Student: What surface does this antibody Fv cover on ribosomal silencing factor RsfS from Thermotogota?

The target is: MDGNIREIVKILYDKEAADIVLLDVSEVSNLTSYFVIATANSDPHMEALRDGILDFLEKHNVPVIYYDKGKGYDWMVIDCGYFIVHIFSNRGREFYALEDLWLNAKRYDVEEIISL

The starting binder is: VH: DVQLQESGPSLVKPSQTLSLTCSVTGDSVSNGAWSWIRKFPGNRLEYMGYVDYSGRTVYNPSLKSRISITRDTSKNQYYLDLNSVTTEDTATYYCANLSRAYWGQGTLVTVSA VL: DIVLTQSPATLSVTPGNSVSLSCRASQSIRYNLHWYQQKSHESPRLLIKYARQRVSGIPSRFRGRGRGTRFRLSINSVETEDFGMYFCQQRPSRPKTFGGGTKLEIK

Predicted complex (target, then binder):
């Protein structure tokens, strides 16, 4: 597992994001290899998670293809090419049901990842 | 191969502090999250809390005024302290790393006058 | 707290037959449901994580399914080694909670 993804999961964990999941989609997608998925409990929390991840990516020179800049989202994306970070509100997590589209992807527990 | 082993007294008097040690071999307590779980008479399981790689703790709110989980990375051990016990704290206590699916064998602690 | 309700409390089965155990969550936990087996005088053993992912070394006769609030563990062609307690657990939502268990016993 890539060290950048592990550190991003730790940032989400340390900032108390809920329901953090890593999906390995490398064998079922040609567009990306990993989804990092988390839930924020409020708009300020969602922005703090996004900004914390962006600060890490900048400091470590990880290219960002696209990210959702504003506020008030139910679903924010940070696209880094080989992995994509998805930050949902509680409502957005349930409504968009991203994980249902990837039931065959290998799923990792946040506590598994922070043990690496 | 990873092994977890609980140690401590099997009998504690009411109002005292229950103190247990988990000794870990084959992995480091500096990584991941390390938990305490107890099983009451009648087979009910209760998650008590954990200490993580950064030394932060997360406790079950039902216990938070009485529980302390600490670690000693130099001894590769982590500990449970449960203050002001009553007979309702009688249970088998397990140390565990849930994400790695490692459990100790469990130790029965009886709280009795 | 998220309450997990397991049913039935006891399930009697003749070896070779199949069974299905139920776990219901008090609110949606999506896929965050995990299954443990505990035999007498043993520590719990993780069987299934994230509702349907079998842990390495667990026989294929164990299958999990479900999403949201309703989850099931199926055991096809029960073997004598399968008798014991089965617990569901939710994590990572805090506090982590267990169901009350289902005892699987020989008929």
């Amino acid at each position: 597992m890539d060290g950048n993804i592990r550190e991003i999961v730790k940032i989400l964990y340390d900032k108390e994001a809920a329901d953090i999941v890593l999906l390995d989609v490398s064998e079922v997608s040609n567009l990306t290899s990993y989804f990092v998925i988390a839930t924020a409990n409020s708009d300020p929390h969602m922005e703090a998670l996004r900004d914390g991840i962006l600060d890490f990516l900048e400091k470590h020179n990880v290219p960002v293809i696209y990210y959702d800049k504003g506020k008030g989202y139910d679903w924010m994306v940070i696209d880094c090419g080989y992995f994509i970070v998805h930050i949902f509100s509680n409502r957005g997590r349930e409504f968009y049901a991203l994980e249902d589209l990837w039931l065959n992807a290998k799923r990792y527990d946040v506590e598994e990842i922070i043990s690496l | 191969d990873v092994q977890l082993q609980e140690s401590g007294p099997s009998l504690v008097k009411p109002s005292q502090t229950l103190s247990l040690t988990c000794s870990v071999t084959g992995d480091s307590v500096s990584n991941g999250a390390w938990s305490w779980i107890r099983k009451f008479p009648g087979n009910r399981l209760e998650y008590m809390g954990y200490v993580d790689y950064s030394g932060r703790t997360v406790y079950n709110p039902s216990l938070k005024s009485r529980i302390s989980i600490t670690r000693d990375t130099s001894k590769n051990q982590y500990y449970l302290d449960l203050n002001s016990v009553t007979t309702e704290d009688t249970a088998t206590y397990y140390c565990a790393n849930l994400s790695r699916a490692y459990w100790g064998q469990g130790t029965l602690v009886t709280v009795s006058a | 707290d998220i309450v997990l309700t397991q049913s039935p409390a006891t399930l009697s089965v003749t070896p070779g037959n199949s069974v299905s155990l139920s776990c219901r969550a008090s609110q949606s936990i999506r896929y965050n449901l995990h299954w443990y087996q505990q035999k007498s005088h043993e520590s719990p053993r993780l069987l299934i994580k994230y509702a349907r992912q079998r842990v390495s070394g667990i026989p294929s006769r164990f299958r999990g399914r479900g999403r949201g609030t309703r989850f099931r563990l199926s055991i096809n062609s029960v073997e004598t080694e399968d008798f014991g307690m089965y617990f569901c657990q939710q994590r990572p939502s805090r506090p982590k909670t267990f169901g009350g268990g289902t005892k699987l016993e020989i008929k």

Tutor: It covers a patch of helices, strands and loops with many acidic side chains. Every structure and binding change here comes from computer prediction, with nothing measured. H: and L: mark the binder's heavy and light chains, unprefixed residues are the target's, and numbering is sequential along each chain. Each step is compared with the reference, the best design so far.

Student: Would H:N31R with H:R56K hurt the binder's grip?

Tutor: No, predicted binding holds steady, and the reference stays. H:Arg31, like the asparagine, only grazes the target's C-terminal end. H:Lys56 rests against Tyr13, where the arginine brushes Tyr13 and Asp14.

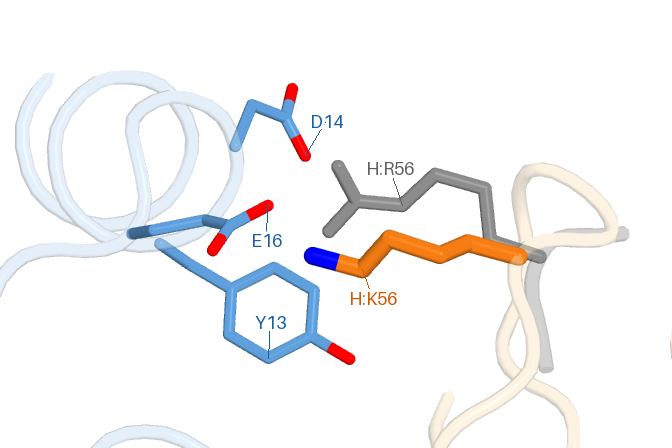
H:R56K near Tyr13, Asp14 and Glu16, with the old side chain gray, the new one orange and target residues blue. Throughout, dashed lines are the polar contacts of just the one model drawn; the description keeps to bonds found in a majority of the models.

Student: Is H:A33F with H:Y50G deleterious?

Tutor: No, it is predicted to be advantageous and becomes the reference. H:Ala33 hardly reaches Ser115, whereas phenylalanine packs against Glu111. Glycine gives up H:Tyr50's hydrogen bond and packing with Tyr13, so the new ring may outweigh that loss.

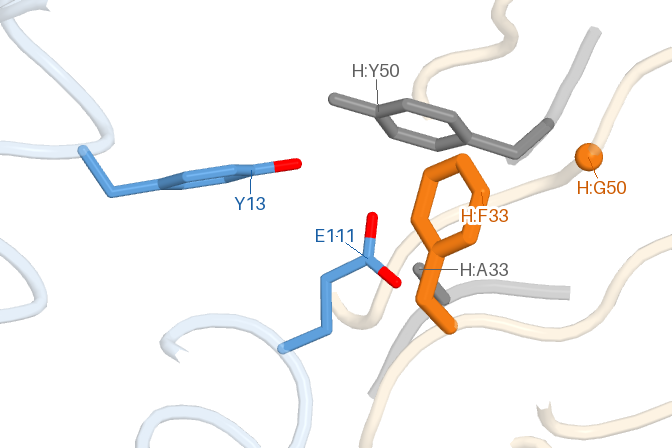
H:A33F and H:Y50G with Tyr13 and Glu111.

Student: Should H:S99A with L:P92K be considered a downgrade?

Tutor: No, a predicted upgrade, and both carry forward. H:Ala99 stays against Glu111 and Glu112, without serine's Asp109 contact or hydrogen bond to the Glu112 backbone. L:Lys92 just reaches Asp19, where proline has no stable contact. L:Arg30 and L:Arg52 lose some packing, so the gain is hard to explain, though added positive charge may suit this acidic surface.

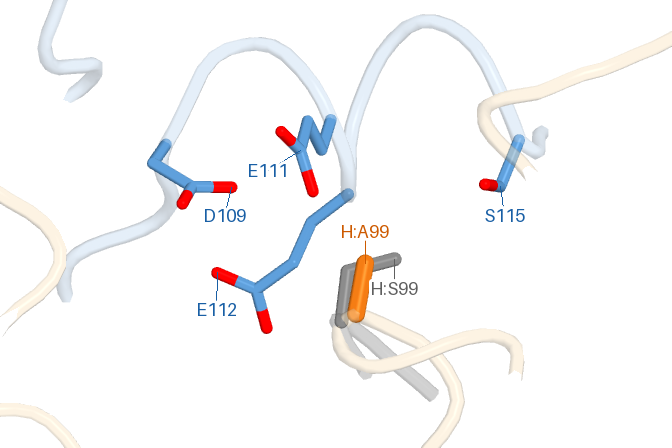
H:S99A with Asp109, Glu111 and Glu112.

Student: Should H:F33I with H:D52N go into affinity maturation?

Tutor: No, the pair seems to undermine predicted binding. H:Ile33 keeps Glu111 and adds Tyr13, but H:Asn52 loses aspartate's hydrogen bond and packing with Tyr13. A carboxylate may be the better acceptor there. The L:Lys49 salt bridge to Glu112 also goes.

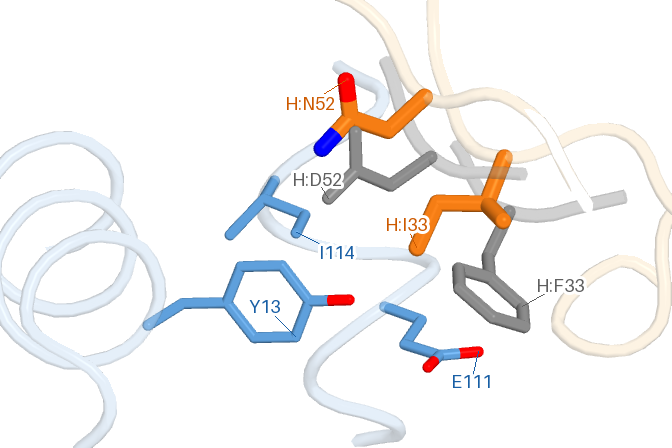
H:F33I and H:D52N with Tyr13, Glu111 and Ile114.

Student: Would H:G50Y with L:Q53M hurt the grip?

Tutor: No, it is expected to improve it, giving a new reference. Restored H:Tyr50 hydrogen-bonds to Tyr13, and H:Phe33 gains packing with Tyr13 and Ile114. L:Met53 only skims Lys106 and Arg107, losing glutamine's bond to the Arg107 backbone. Enclosing Tyr13 plausibly helps, though neither substitution is tested alone.

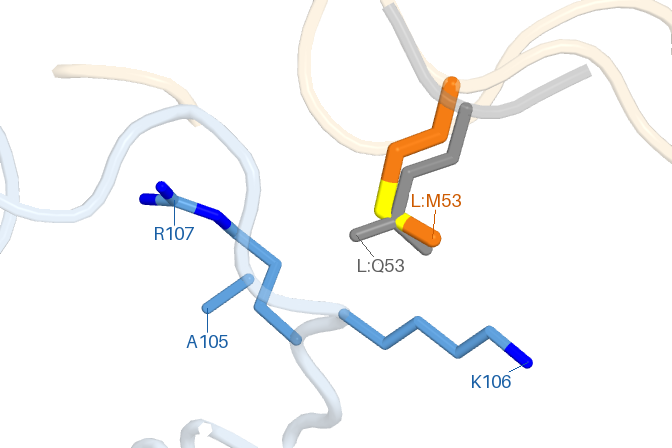
L:Q53M with Ala105, Lys106 and Arg107.

Student: Is L:N32S with L:P95A deleterious?

Tutor: No, it is computed to be advantageous, and both join the reference. L:Ser32 grazes Asp19 as asparagine does, and neither residue at L:95 holds a target contact. The benefit may be indirect: L:Tyr31 regains packing with Glu99, L:Lys49 bonds to the Arg107 backbone, and L:Arg94 settles against Tyr13.

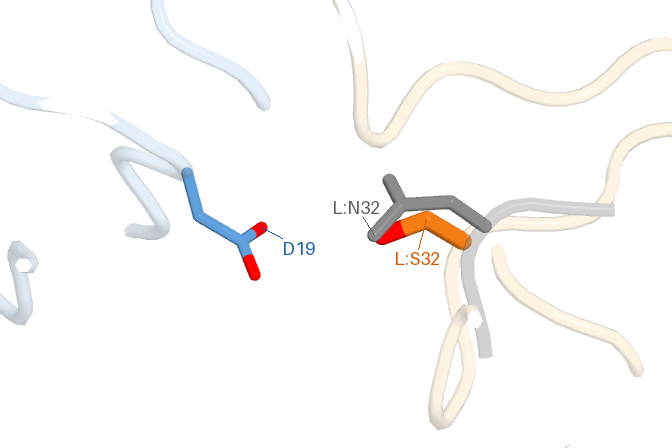
L:N32S with Asp19.

Student: Is L:Y31R with L:Y50A a downgrade from that reference?

Tutor: Yes, a predicted downgrade. L:Arg31 keeps Leu103 and Arg107 but loses Glu99 and the hydrogen-bonded Asp100. L:Tyr50 lies along Arg107, Tyr108 and Asp109 and bonds to the Asp109 backbone, while alanine scarcely reaches Arg107. Broad rings probably cover this area better.

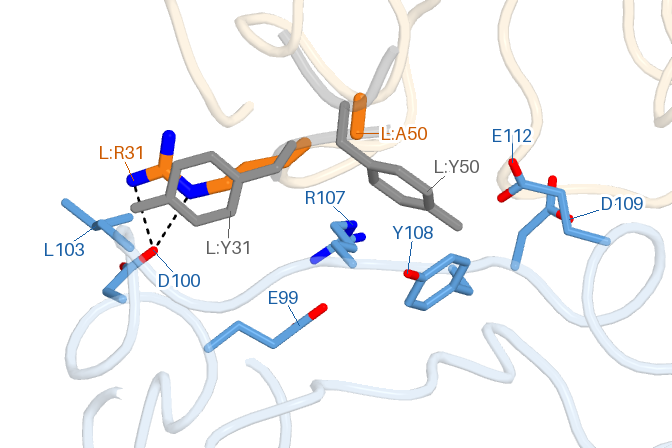
L:Y31R and L:Y50A with Glu99, Asp100, Leu103 and Arg107 to Asp109.

Student: Should H:R56I with L:Y50F go into maturation?

Tutor: No, predicted binding falls sharply. In the reference, H:Arg56 packs against Tyr13 and forms a salt bridge with Asp14. Isoleucine lacks that charge, and phenylalanine lacks a hydroxyl for the Asp109 backbone. Either could matter, but the variant cannot be placed reliably, so its contacts are unknown.

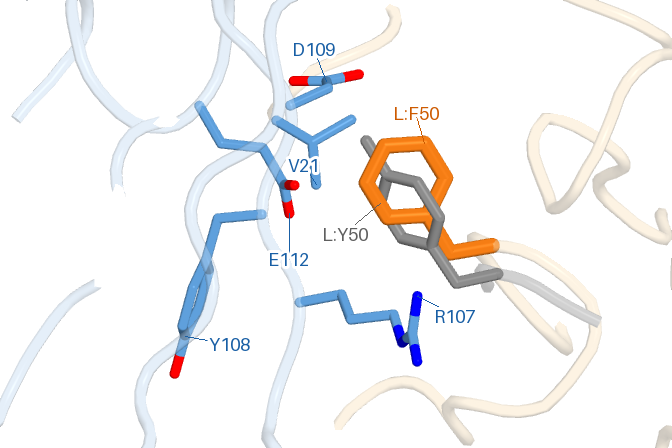
L:Y50F laid onto the earlier design's pose, with Arg107, Tyr108 and Asp109.

Student: Would L:M53Y with L:R94V hurt the grip?

Tutor: Yes, it would greatly weaken modelled binding. The binder sits differently: L:Tyr53 meets Glu111 instead of Lys106 and Arg107, and L:Val94 meets Asn41. Valine cannot reproduce L:Arg94's hydrogen bonds to the Tyr13 and Ala17 backbones, which may help fix the orientation.

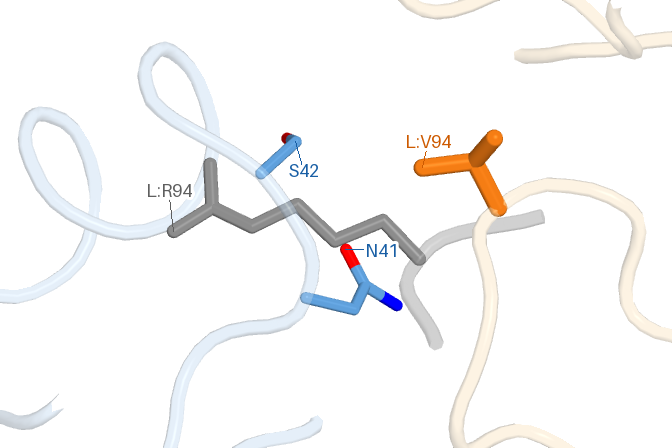
L:R94V with Asn41 and Ser42, the old binder laid onto the new pose.

Student: Is L:R30I with L:R94H deleterious?

Tutor: Yes, severely so in the prediction. No dependable arrangement emerges, so I can only infer why. Isoleucine cannot make L:Arg30's salt bridges to Asp19, Glu94 and Glu99, and histidine may be too short for L:Arg94's bonds to the target backbone.

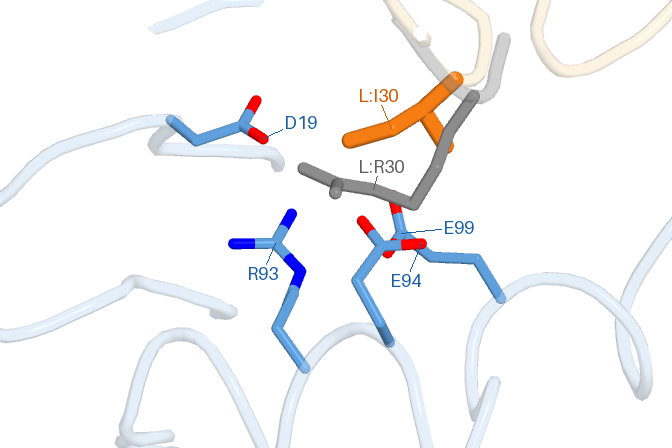
L:R30I laid onto the earlier design's pose, with Asp19, Arg93, Glu94 and Glu99.

Student: Should H:A99R with L:K96Y count as a downgrade?

Tutor: Yes, a large predicted downgrade. H:Arg99 touches Glu111 and Glu112 as alanine does, gaining no salt bridge. L:Tyr96 trades lysine's salt bridge with Glu111 for a hydrogen bond and packing. Lost charge pairing or crowding could be responsible.

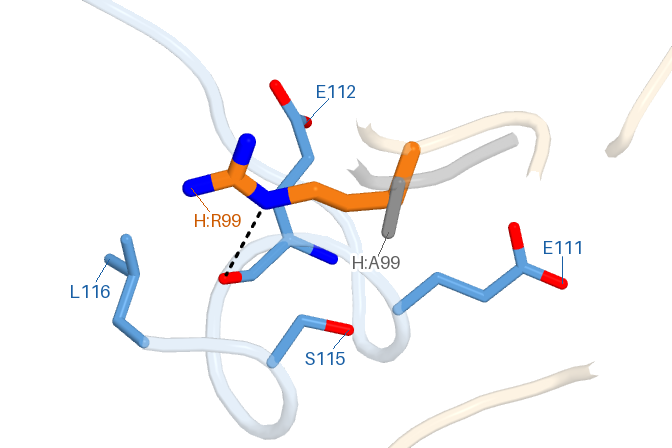
H:A99R with Glu111, Glu112 and Ser115.

Student: Does H:D52Y with H:R56E belong in the maturation round?

Tutor: No, it seems to undermine computed binding badly. H:Tyr52 still touches Tyr13 but loses the hydrogen bond. H:Glu56 holds neither Tyr13 nor Asp14, whose like charge probably repels it. Several light-chain contacts disappear too.

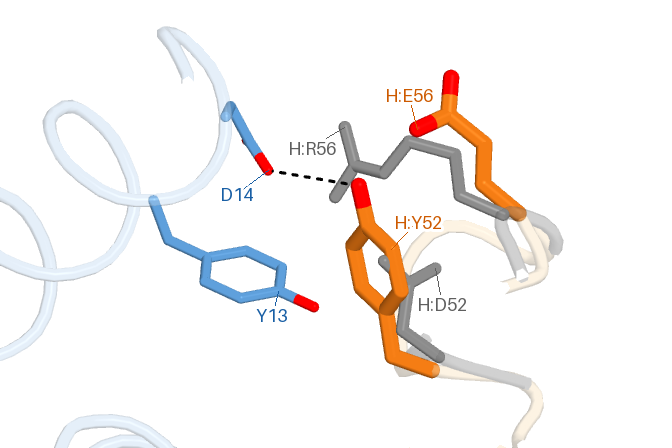
H:D52Y and H:R56E with Tyr13 and Asp14.

Student: Would H:Y53K with L:R30K loosen the grip?

Tutor: Yes, binding is expected to weaken. H:Lys53 keeps Lys10 and Ile114, but loses tyrosine's Tyr13 packing and Asp14 hydrogen bond, and puts like charge beside Lys10. L:Lys30 bridges only to Glu94, suggesting that arginine's wider charged group spans the acidic cluster better.

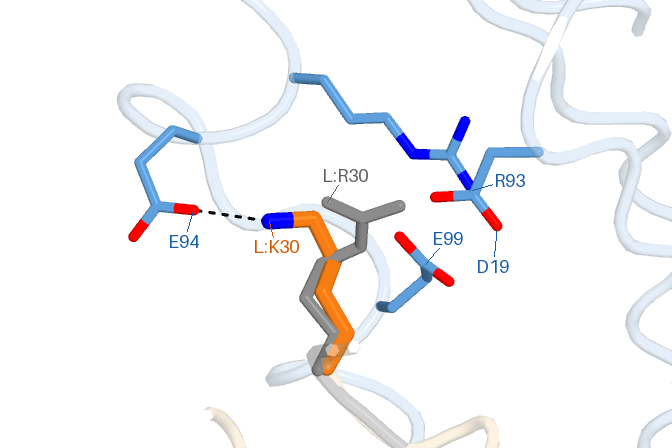
L:R30K with Asp19, Arg93, Glu94 and Glu99.

Student: Is H:F33I with L:K96R deleterious?

Tutor: Yes, it is predicted to be strongly deleterious. Yet isoleucine still touches Tyr13, Glu111 and Ile114, and arginine keeps the Glu111 salt bridge. The contacts do not explain this result.

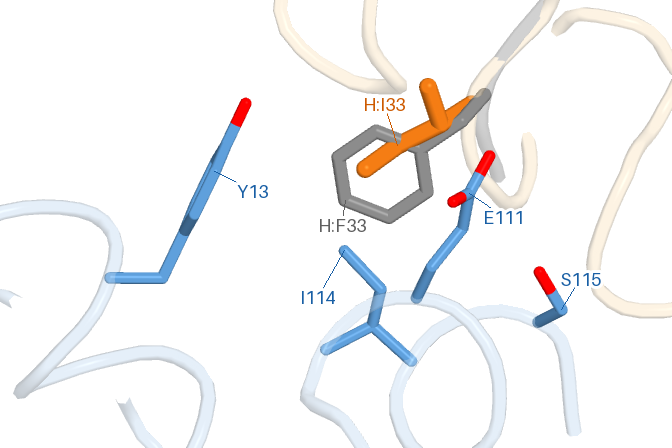
H:F33I with Tyr13, Glu111 and Ile114.

Student: Is H:F33K with L:R30S a downgrade?

Tutor: Yes, a steep predicted downgrade. The binder has no trustworthy placement. Lysine replaces the ring lying against Tyr13, Glu111 and Ile114, while serine removes the charge facing Asp19, Glu94 and Glu99, so both chains may lose an anchor.

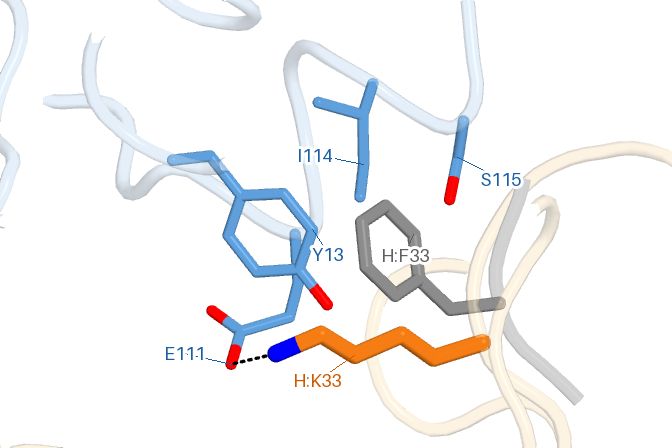
H:F33K laid onto the earlier design's pose, with Tyr13, Glu111 and Ile114.

Student: Should H:G32Q with H:R56V go into maturation?

Tutor: No, modelled binding is far weaker. H:Gln32 loses glycine's faint touch on Ser115, and H:Val56 merely brushes Pro44 instead of holding Tyr13 and Asp14. The binder shifts and sheds light-chain contacts with Asp19, Arg107 and Tyr108, perhaps because H:Arg56 helps position it.

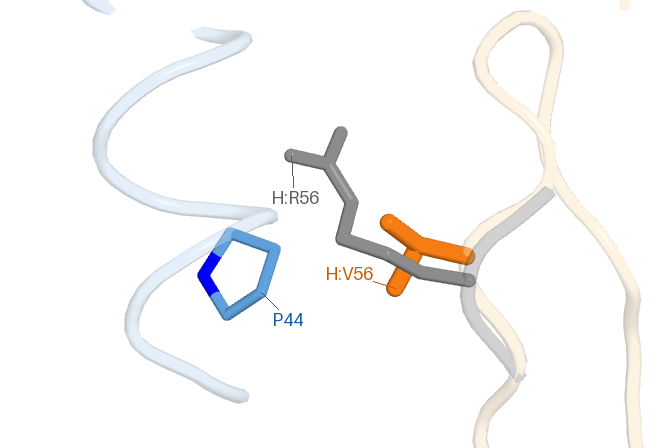
H:R56V with Pro44, the old binder laid onto the new pose.

Student: Which design is best overall?

Tutor: The reference from step six, predicted to bind far better than the start, with a confidently modelled interface. It carries H:A33F, H:S99A, L:N32S, L:Q53M, L:P92K and L:P95A.

Its sequence is: VH: DVQLQESGPSLVKPSQTLSLTCSVTGDSVSNGFWSWIRKFPGNRLEYMGYVDYSGRTVYNPSLKSRISITRDTSKNQYYLDLNSVTTEDTATYYCANLARAYWGQGTLVTVSA VL: DIVLTQSPATLSVTPGNSVSLSCRASQSIRYSLHWYQQKSHESPRLLIKYARMRVSGIPSRFRGRGRGTRFRLSINSVETEDFGMYFCQQRKSRAKTFGGGTKLEIK

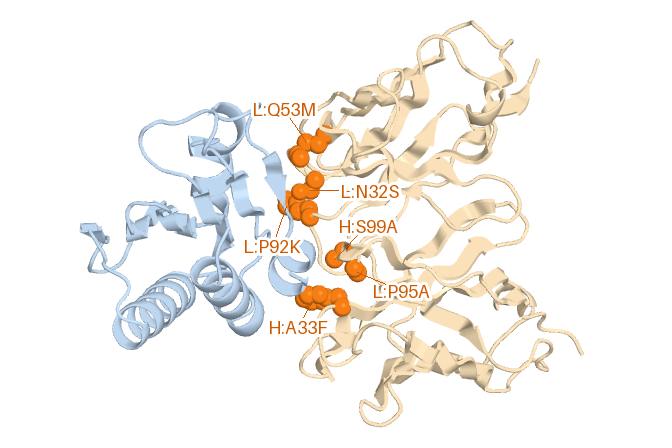
The whole final complex, target pale blue and binder pale orange, with side chains that differ from the start as orange spheres.

Student: What does this target want from a binder?

Tutor: Substitutions come in pairs here, so individual preferences are inferences. The predictions favor surrounding Tyr13 with aromatic H:Phe33, H:Tyr50 and H:Tyr53, plus H:Asp52 as a hydrogen-bond partner and L:Arg94 reaching the backbone. They favor tyrosines at L:31 and L:50, which combine packing with hydrogen bonds to Asp100 and Asp109, and a small residue at H:99.

They also favor positive side chains facing the acids: arginine at L:30 for Asp19, Glu94 and Glu99, lysine at L:96 for Glu111, and arginine, or perhaps lysine, at H:56 near Asp14. L:Lys49, L:Arg67 and L:Arg91 add salt bridges but are never varied. The predictions argue against removing or reversing the tested charges, replacing the contacting rings, placing lysine beside Lys10, or assuming that lysine and arginine are always interchangeable.